# Fitting a minibinder to a Sorangium cupin domain

The surface covered on this target, a cupin type-2 domain-containing protein from Sorangium, centers on a largely hydrophobic pocket built from strands. Around it lie helices and loops, including one loop rich in acidic residues.

Target sequence: MTTLKITPEQMRSRIARFGELRAYVNHTVDTSIPQEAFDAVNPPLYLLMAPAAGDAREGTGPAIVGSKGMSVGIVSCRPGDKVPLHAHRRSREVFLCLTGRFALRWNEGATDETTLEPFDMIDVPVGVYRQFENVGQEPGLLLAIITDEHEDEPGDIVIAPEDRARFAERFGPAILEKLTATTGMLFTDPPTE

Starting binder, 63 residues: FIWFKIIRVMLMSPKDRVKYRIKVVKFLYKEFLRKNPGSDNEPEIADFDRKLKDLYEELAKFD

Predicted complex (target, then binder):
Amino acid sequence: MTTLKITPEQMRSRIARFGELRAYVNHTVDTSIPQEAFDAVNPPLYLLMAPAAGDAREGTGPAIVGSKGMSVGIVSCRPGDKVPLHAHRRSREVFLCLTGRFALRWNEGATDETTLEPFDMIDVPVGVYRQFENVGQEPGLLLAIITDEHEDEPGDIVIAPEDRARFAERFGPAILEKLTATTGMLFTDPPTE
Amino acid sequence: FIWFKIIRVMLMSPKDRVKYRIKVVKFLYKEFLRKNPGSDNEPEIADFDRKLKDLYEELAKFD
Repeated sequence: MTTLKITPEQMRSRIARFGELRAYVNHTVDTSIPQEAFDAVNPPLYLLMAPAAGDAREGTGPAIVGSKGMSVGIVSCRPGDKVPLHAHRRSREVFLCLTGRFALRWNEGATDETTLEPFDMIDVPVGVYRQFENVGQEPGLLLAIITDEHEDEPGDIVIAPEDRARFAERFGPAILEKLTATTGMLFTDPPTE
Repeated sequence: FIWFKIIRVMLMSPKDRVKYRIKVVKFLYKEFLRKNPGSDNEPEIADFDRKLKDLYEELAKFD
């Protein structure tokens, strides 16, 4: 077995320095989708690692262009910030609380819940609806690691029925269709076997 | 995170975003056919074909 040697210069691109990152906030590249619709699914994200770099982004990352099929980010949530209830049909996702206090809810209707304190981790099974929320009184940081062997394919994210109804009422059904076309997330029932 | 899927698309070049939209339409088309086997779905099929045609025309503008 042969090991490799790597210089400090070569290692620099494999280090994410959180203090040098700016939170990635949504901007829309499709002016027919209001920024508010993108914001409704996204708390600010610090993108530490992604499988591929996009075009240059001023300080928003990814800091590391990592292993294929792996993304690592830290979401910043104010008290009460939460995401729509959704399932990952294909990708595996783990969460680790870094600061604050996060409710992790799962199953249709978000009927089951646990609370993550700093350094608690949860591995959410593929196909299970999940939602997180900062239930603390201070801003919180939640780390997520996601792996996807088919990262370039649409149809991984399915928004739960109650959240689809809320989005359609708030933004109109045409916006849901545009969100699907743009991002590959689903606001309809996934295929069954 | 829903975020990871959205950010990947936002980081794509304009050409790659068109390629991705084609993938999405093809995925939705395949799922529609699977859910509606043996049915006369001419209006829906025509709509999918139109969307793909428009997207392929858009893609051709980058070359």

The binder's N-terminus and first helix reach into the pocket, while its second helix lies across the rim. All structures and outcomes here are computed, with each verdict drawn from a modelled interface rather than an experiment. Each candidate adds mutations to the best binder so far, called the parent.

## 1. I7N/E31Y/R34S

Binder Ile7 rests against target Tyr24 and Leu45, while Glu31 and Arg34, on the second helix, only graze target Pro191.

The candidate comes out behind in the prediction and is dropped. Asn7 keeps Tyr24 but loses Leu45, Tyr31 gains target Asp189 through Pro191, and Ser34 has no lasting partner. A polar amide may suit the hydrophobic site at position 7 poorly, though its effect is not isolated.

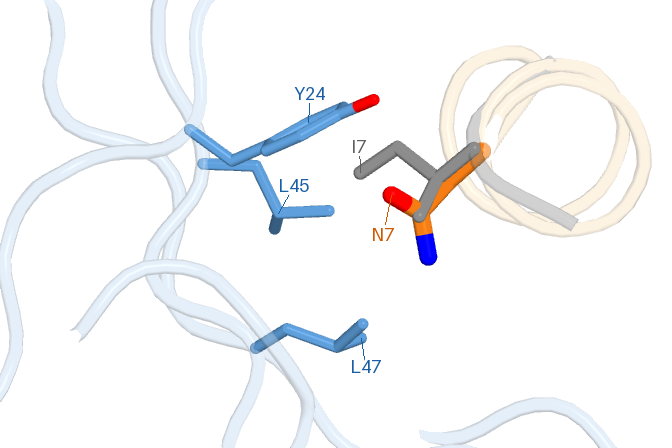
I7N beside target Tyr24, Leu45 and Leu47, with the old side chain gray, the new one orange and target residues blue. Each close-up shows one of several predicted models, with close polar atoms joined by dashes; the discussion ignores those that don't recur across predictions.

## 2. F1W/L11P/K35N

Binder Phe1 nestles among target Leu45, Val75, Phe95, Phe132 and Ala144. Leu11 shares a backbone hydrogen bond with target Asp55, and Lys35 skims target Asp189 and Pro191.

These mutations are predicted to be very harmful, so the parent stays. The binder cannot be placed reliably, leaving no contacts to interpret. Tryptophan may crowd the pocket, and proline, lacking a backbone NH, may distort the first helix.

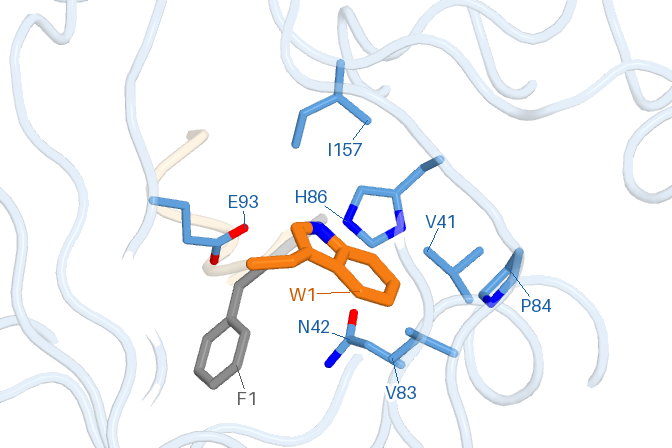
F1W with target Val41, Pro84, His86 and Glu93.

## 3. L11M/R21K/E31R

Binder Leu11 holds target Asp55 through its backbone, Arg21 forms a salt bridge with target Asp30, and Glu31 hardly reaches target Pro191.

Computed binding goes up, and this candidate becomes the parent. Met11 settles against target Ala53, Gly54 and Pro62. Lys21 loses the salt bridge, and Arg31 sits near the similarly charged target Arg89. Neither looks helpful, which suggests that the gain comes from flexible methionine fitting against the loop.

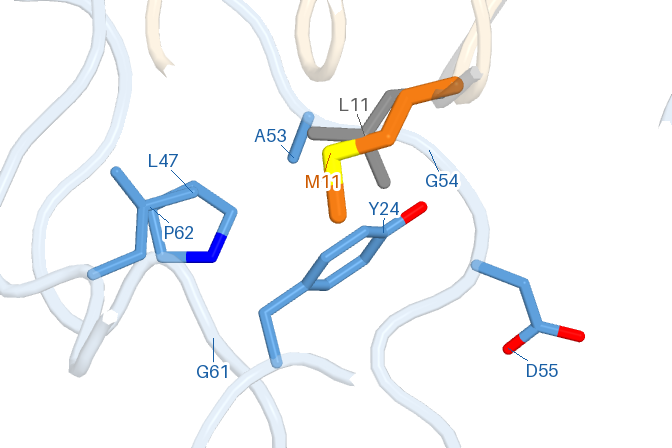
L11M with target Ala53, Gly54, Asp55 and Pro62.

## 4. I2T/I6M/R8L

Binder Ile2 touches target Val41, Pro84, His86 and Ile157, and Ile6 meets target Phe38, Val41, Thr183 and Met185. Arg8 hydrogen-bonds to the backbone of target Glu151 and pairs with Asp152.

The calculation disfavors this set, and it is discarded. Thr2 reaches Met185 but gives up Val41 and Pro84, Met6 loses Phe38, and Leu8 leaves the acidic loop. Poorer hydrophobic packing, lost polar contacts or both could be responsible.

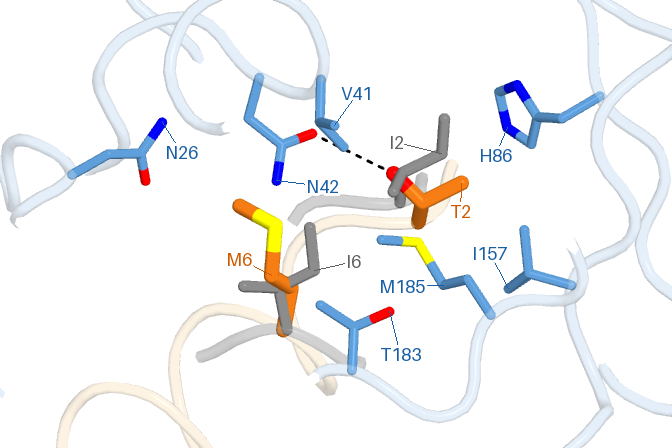
I2T and I6M with target Val41, His86, Ile157 and Met185.

## 5. F4M/K21L/L28M

Binder Phe4 lies on the target's strands, against Leu45, Leu47, Ser71 through Gly73, Ala144 and Ile146. Lys21 brushes target Asp30 and Ala181, and Leu28 leans on target Thr180.

Computed binding goes down sharply, leaving the parent in place. Met4 and Met28 keep the same neighbors and Leu21 remains peripheral, so these contacts explain little. Methionine may fill the site less well than a flat ring. Elsewhere, binder Ile6, Tyr20 and Val24 lose some packing.

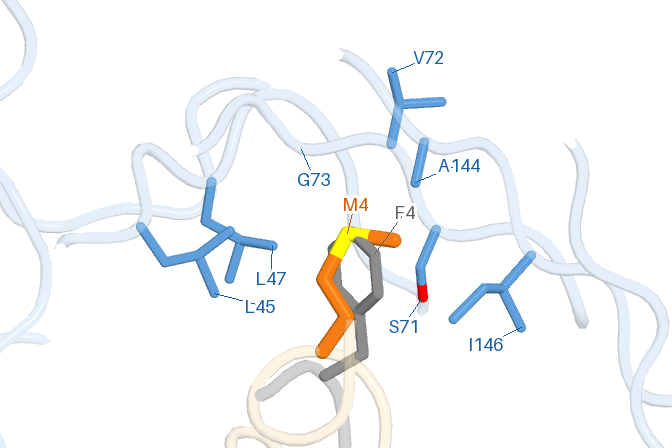
F4M with target Leu45, Leu47, Gly73 and Ile146.

## 6. F1L/Y20L/K51E

Binder Phe1 contacts target Leu45, Val75, Phe132 and Ala144. Tyr20 touches target Pro154 and Thr183, hydrogen-bonding to the latter's backbone. Lys51, on the third helix, forms a salt bridge with target Glu177.

The combination is predicted to diminish binding and is not kept. Leu1 loses Ala144, Leu20 retains only its packing against Thr183, and Glu51 disengages. Removing a hydrogen bond and reversing a paired charge plausibly both contribute.

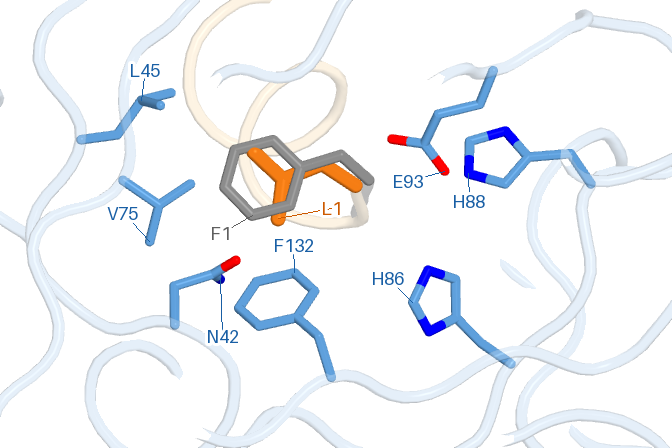
F1L with target Leu45, Val75, Glu93 and Phe132.

## 7. R8M/K35E

Binder Arg8 engages target Glu151 and Asp152, whereas Lys35 scarcely meets target Asp189.

The pair is predicted to be harmless but brings no gain, so the parent is retained. Met8 only brushes Glu151, and Glu35 has no stable contact. The Arg8 salt bridge appears dispensable, although a restored bridge between binder Lys21 and target Asp30 may compensate.

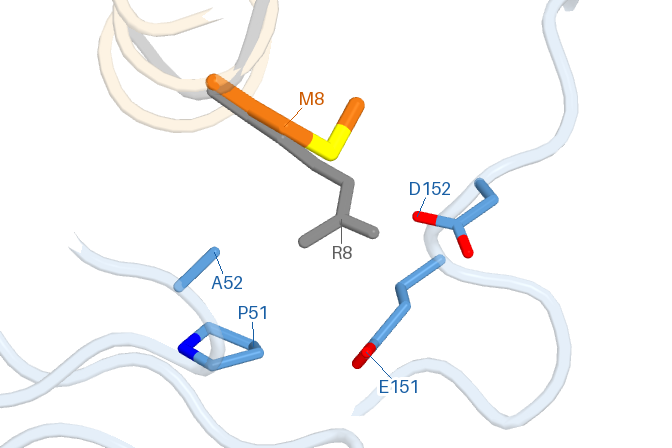
R8M with target Pro51, Ala52, Glu151 and Asp152.

## 8. F1G/M10Q

Binder Phe1 places its ring in the pocket while its backbone hydrogen-bonds to target His88 and Glu93. Met10 touches only target His27.

This candidate comes out ahead in the prediction, and both mutations pass into the new parent. Gly1 gives up the ring's packing but keeps the bond to Glu93. Gln10 hydrogen-bonds to target Tyr24, Asn26 and His27 and rests against Val29. Its amide can both donate and accept hydrogen bonds, which probably suits this polar loop. Glycine may also let the terminus settle more freely, but the two effects cannot be separated.

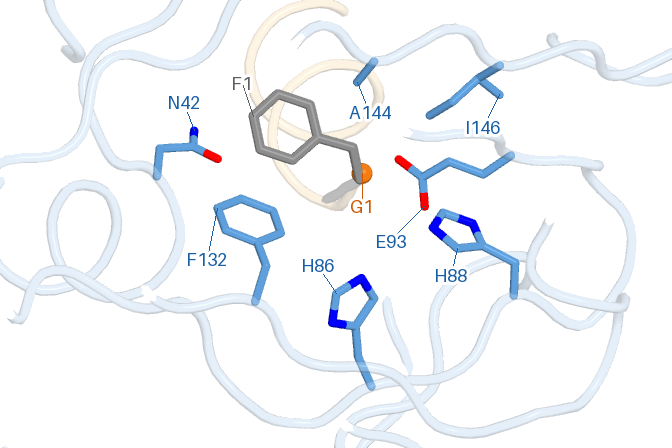
F1G with target His88, Glu93, Phe132 and Ala144.

## 9. I2A/W3Y/F4Y

Binder Ile2 meets target Val41, Pro84, His86 and Ile157. Trp3 now touches target Asn42, Leu45, Val75 and Phe132, partly taking over from the former Phe1. Phe4 covers the strands around target Gly73.

Computed binding is essentially unchanged, and the parent stays. Ala2 keeps only Ile157, while Tyr3 preserves tryptophan's partners. Tyr4 shifts to target Ala50, Pro51 and Ser71 and hydrogen-bonds to the backbone of Ala52. Aromatic replacements seem tolerated, perhaps because new contacts offset lost ones.

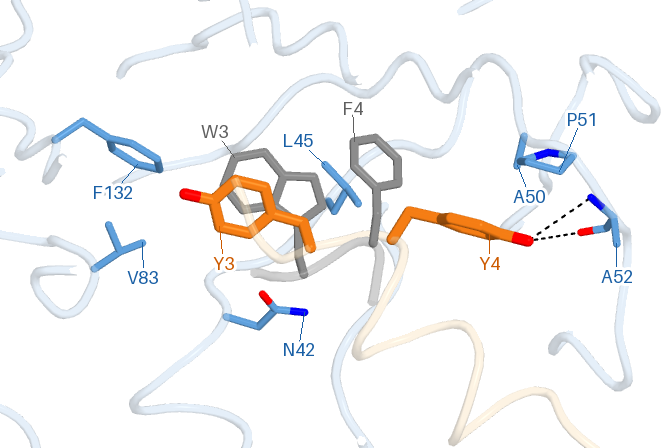
W3Y and F4Y with target Asn42, Leu45, Pro51, Ala52 and Phe132.

## 10. G1L/F4L/L28Y

Binder Gly1 bonds to target Glu93, Phe4 spans the pocket's strands, and Leu28 touches target Thr180.

The calculation strongly disfavors the candidate, which is set aside. Leu1 gains target Val75, Phe132 and Ala144, and Tyr28 adds target Leu186, but Leu4 loses target Leu47, Val72 and Gly73. Binder Gln10 also sheds part of its network. Added bulk at position 1 and a missing ring at position 4 may together reseat the helix.

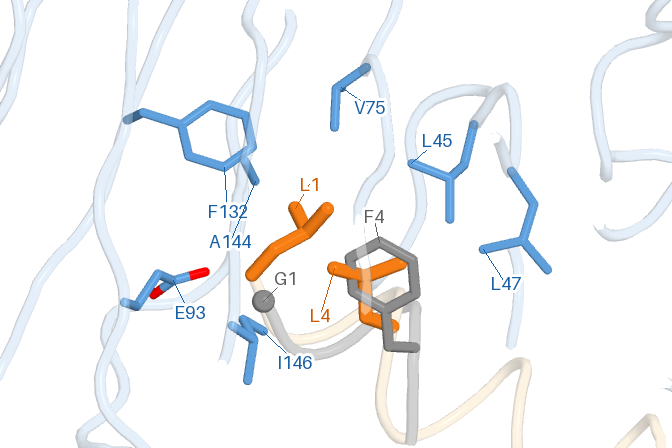
G1L and F4L with target Leu45, Leu47, Val75 and Phe132.

## 11. R8E/Q10R/R34F

Binder Arg8 pairs with target Asp152, Gln10 bonds to target Tyr24, Asn26 and His27, and Arg34 lies near target Arg89.

Together these mutations are predicted to diminish binding greatly, and none is kept. Glu8 loses the salt bridge, Arg10 loses Asn26, and Phe34 finds no steady partner. Arginine probably cannot reproduce glutamine's fit, and the acidic loop may repel Glu8.

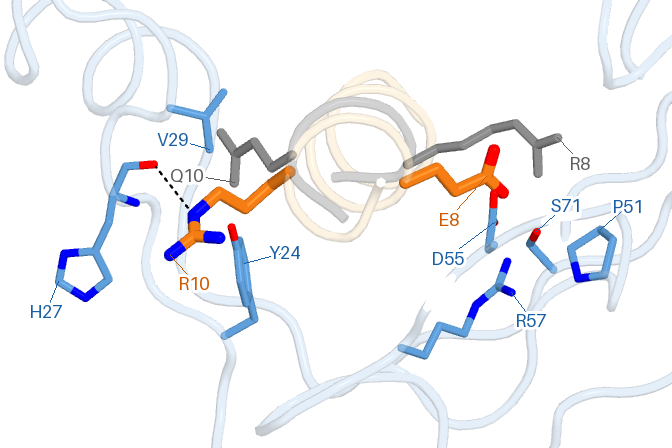
Q10R and R8E with target Tyr24, His27, Val29, Pro51 and Ser71.

## 12. F4T/I7V

Binder Phe4 and Ile7 share target Leu45 and Leu47. Phe4 also covers target Ser71 through Gly73 and Ile146, while Ile7 reaches target Tyr24.

The prediction puts this candidate behind the parent, which is retained. Val7 keeps all of isoleucine's partners, but Thr4 holds only Ile146. The likelier cause is therefore position 4, where small, polar threonine leaves much of the strand surface uncovered.

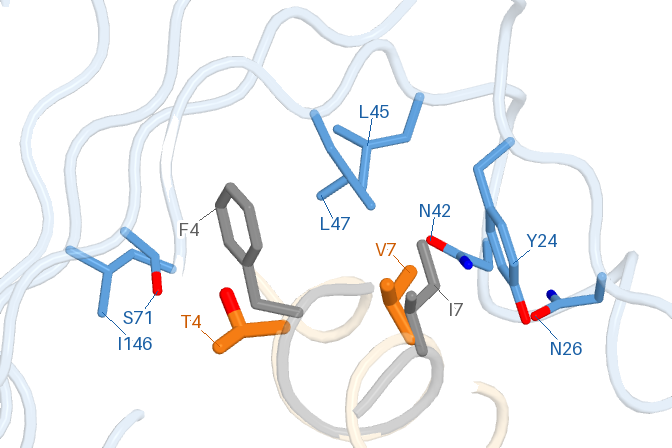
F4T and I7V with target Tyr24, Leu45, Leu47 and Ile146.

## 13. Q10E/M11R/R31E

Binder Gln10 bonds to the loop around target Asn26, and Met11 contacts target Tyr24, Ala53, Gly54 and Pro62. Arg31 pairs with target Glu193 near Arg89.

This set is predicted to be harmful and is dropped. Glu10 stays in place but loses the hydrogen bond to Asn26, possibly because a carboxylate cannot donate one. Arg11 trades Ala53 and Pro62 for hydrogen bonds to target Asp55, Thr60 and Gly61, and Glu31 loses its salt bridge. The new bonds may not repay the cost of partly burying charges.

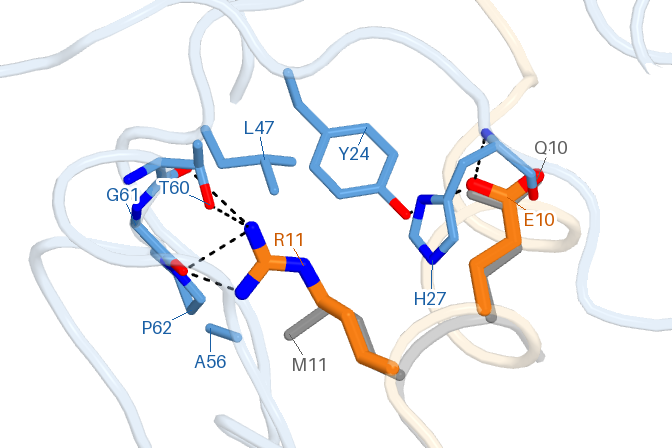
M11R and Q10E with target Tyr24, His27, Thr60 and Gly61.

## 14. G1R/M11L/K51F

Binder Gly1 contacts only target Glu93, Met11 lies against target Tyr24, Ala53, Gly54 and Pro62, and Lys51 pairs with target Glu177.

Computed binding goes down steeply, so the parent stands. Arg1 presses against target His88, Glu93 and Ile146 without the backbone hydrogen bond. Leu11 loses Gly54 and Pro62, and Phe51 swaps its salt bridge for contact with target Ala181. A bulky charge may fit the pocket poorly, though any of these changes could contribute.

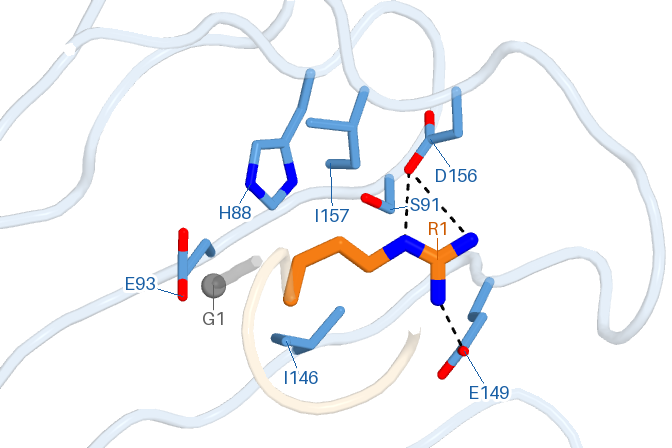
G1R with target His88, Glu93 and Ile146.

## 15. M11K/R17P

Binder Met11 sits against the target loop bearing Ala53 and Gly54, and Arg17, in the second helix, touches target Val29.

The candidate comes out far behind in the prediction and is discarded. No dependable bound arrangement emerges, so any explanation rests on general chemistry. Lysine brings charge to a site of nonpolar packing, and proline may disturb the second helix.

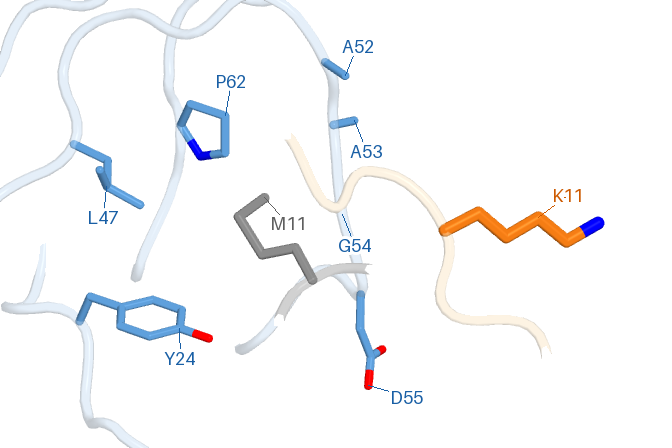
M11K laid onto the parent's pose, with target Tyr24, Ala53, Gly54 and Pro62.

## What this target wants from a binder

The best design is candidate 8, which carries F1G/M10Q/L11M/R21K/E31R and is predicted to bind far better than the starting binder.

Final sequence: GIWFKIIRVQMMSPKDRVKYKIKVVKFLYKRFLRKNPGSDNEPEIADFDRKLKDLYEELAKFD

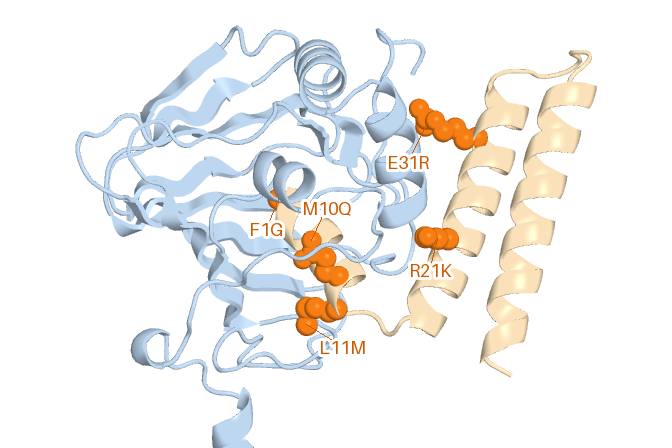
The whole final complex, with the target pale blue, the binder pale orange and side chains that differ from the start as orange spheres.

The binder's first helix carries the core of the modelled interface. Because mutations always come in groups, the preferences at single positions are inferences. The predictions favor glycine at position 1, bonded through its backbone to target Glu93, and aromatic rings at positions 3 and 4, flanked by hydrophobic side chains at 2, 6 and 7. They also favor a neutral amide at position 10 for target Tyr24, Asn26 and His27, and flexible, uncharged methionine at 11.

Along the rim, the favored design keeps binder Tyr20, Val24 and Phe27 against target Pro154, and Leu28 against target Thr180. Binder Lys5, Arg8 and Lys23 complement the acidic loop, although Arg8 appears replaceable by methionine, and Lys51 pairs with target Glu177.

The predictions argue against bulky residues in place of Gly1, nonaromatic residues at position 4, charges at 10 or 11, and proline in either of the first two helices.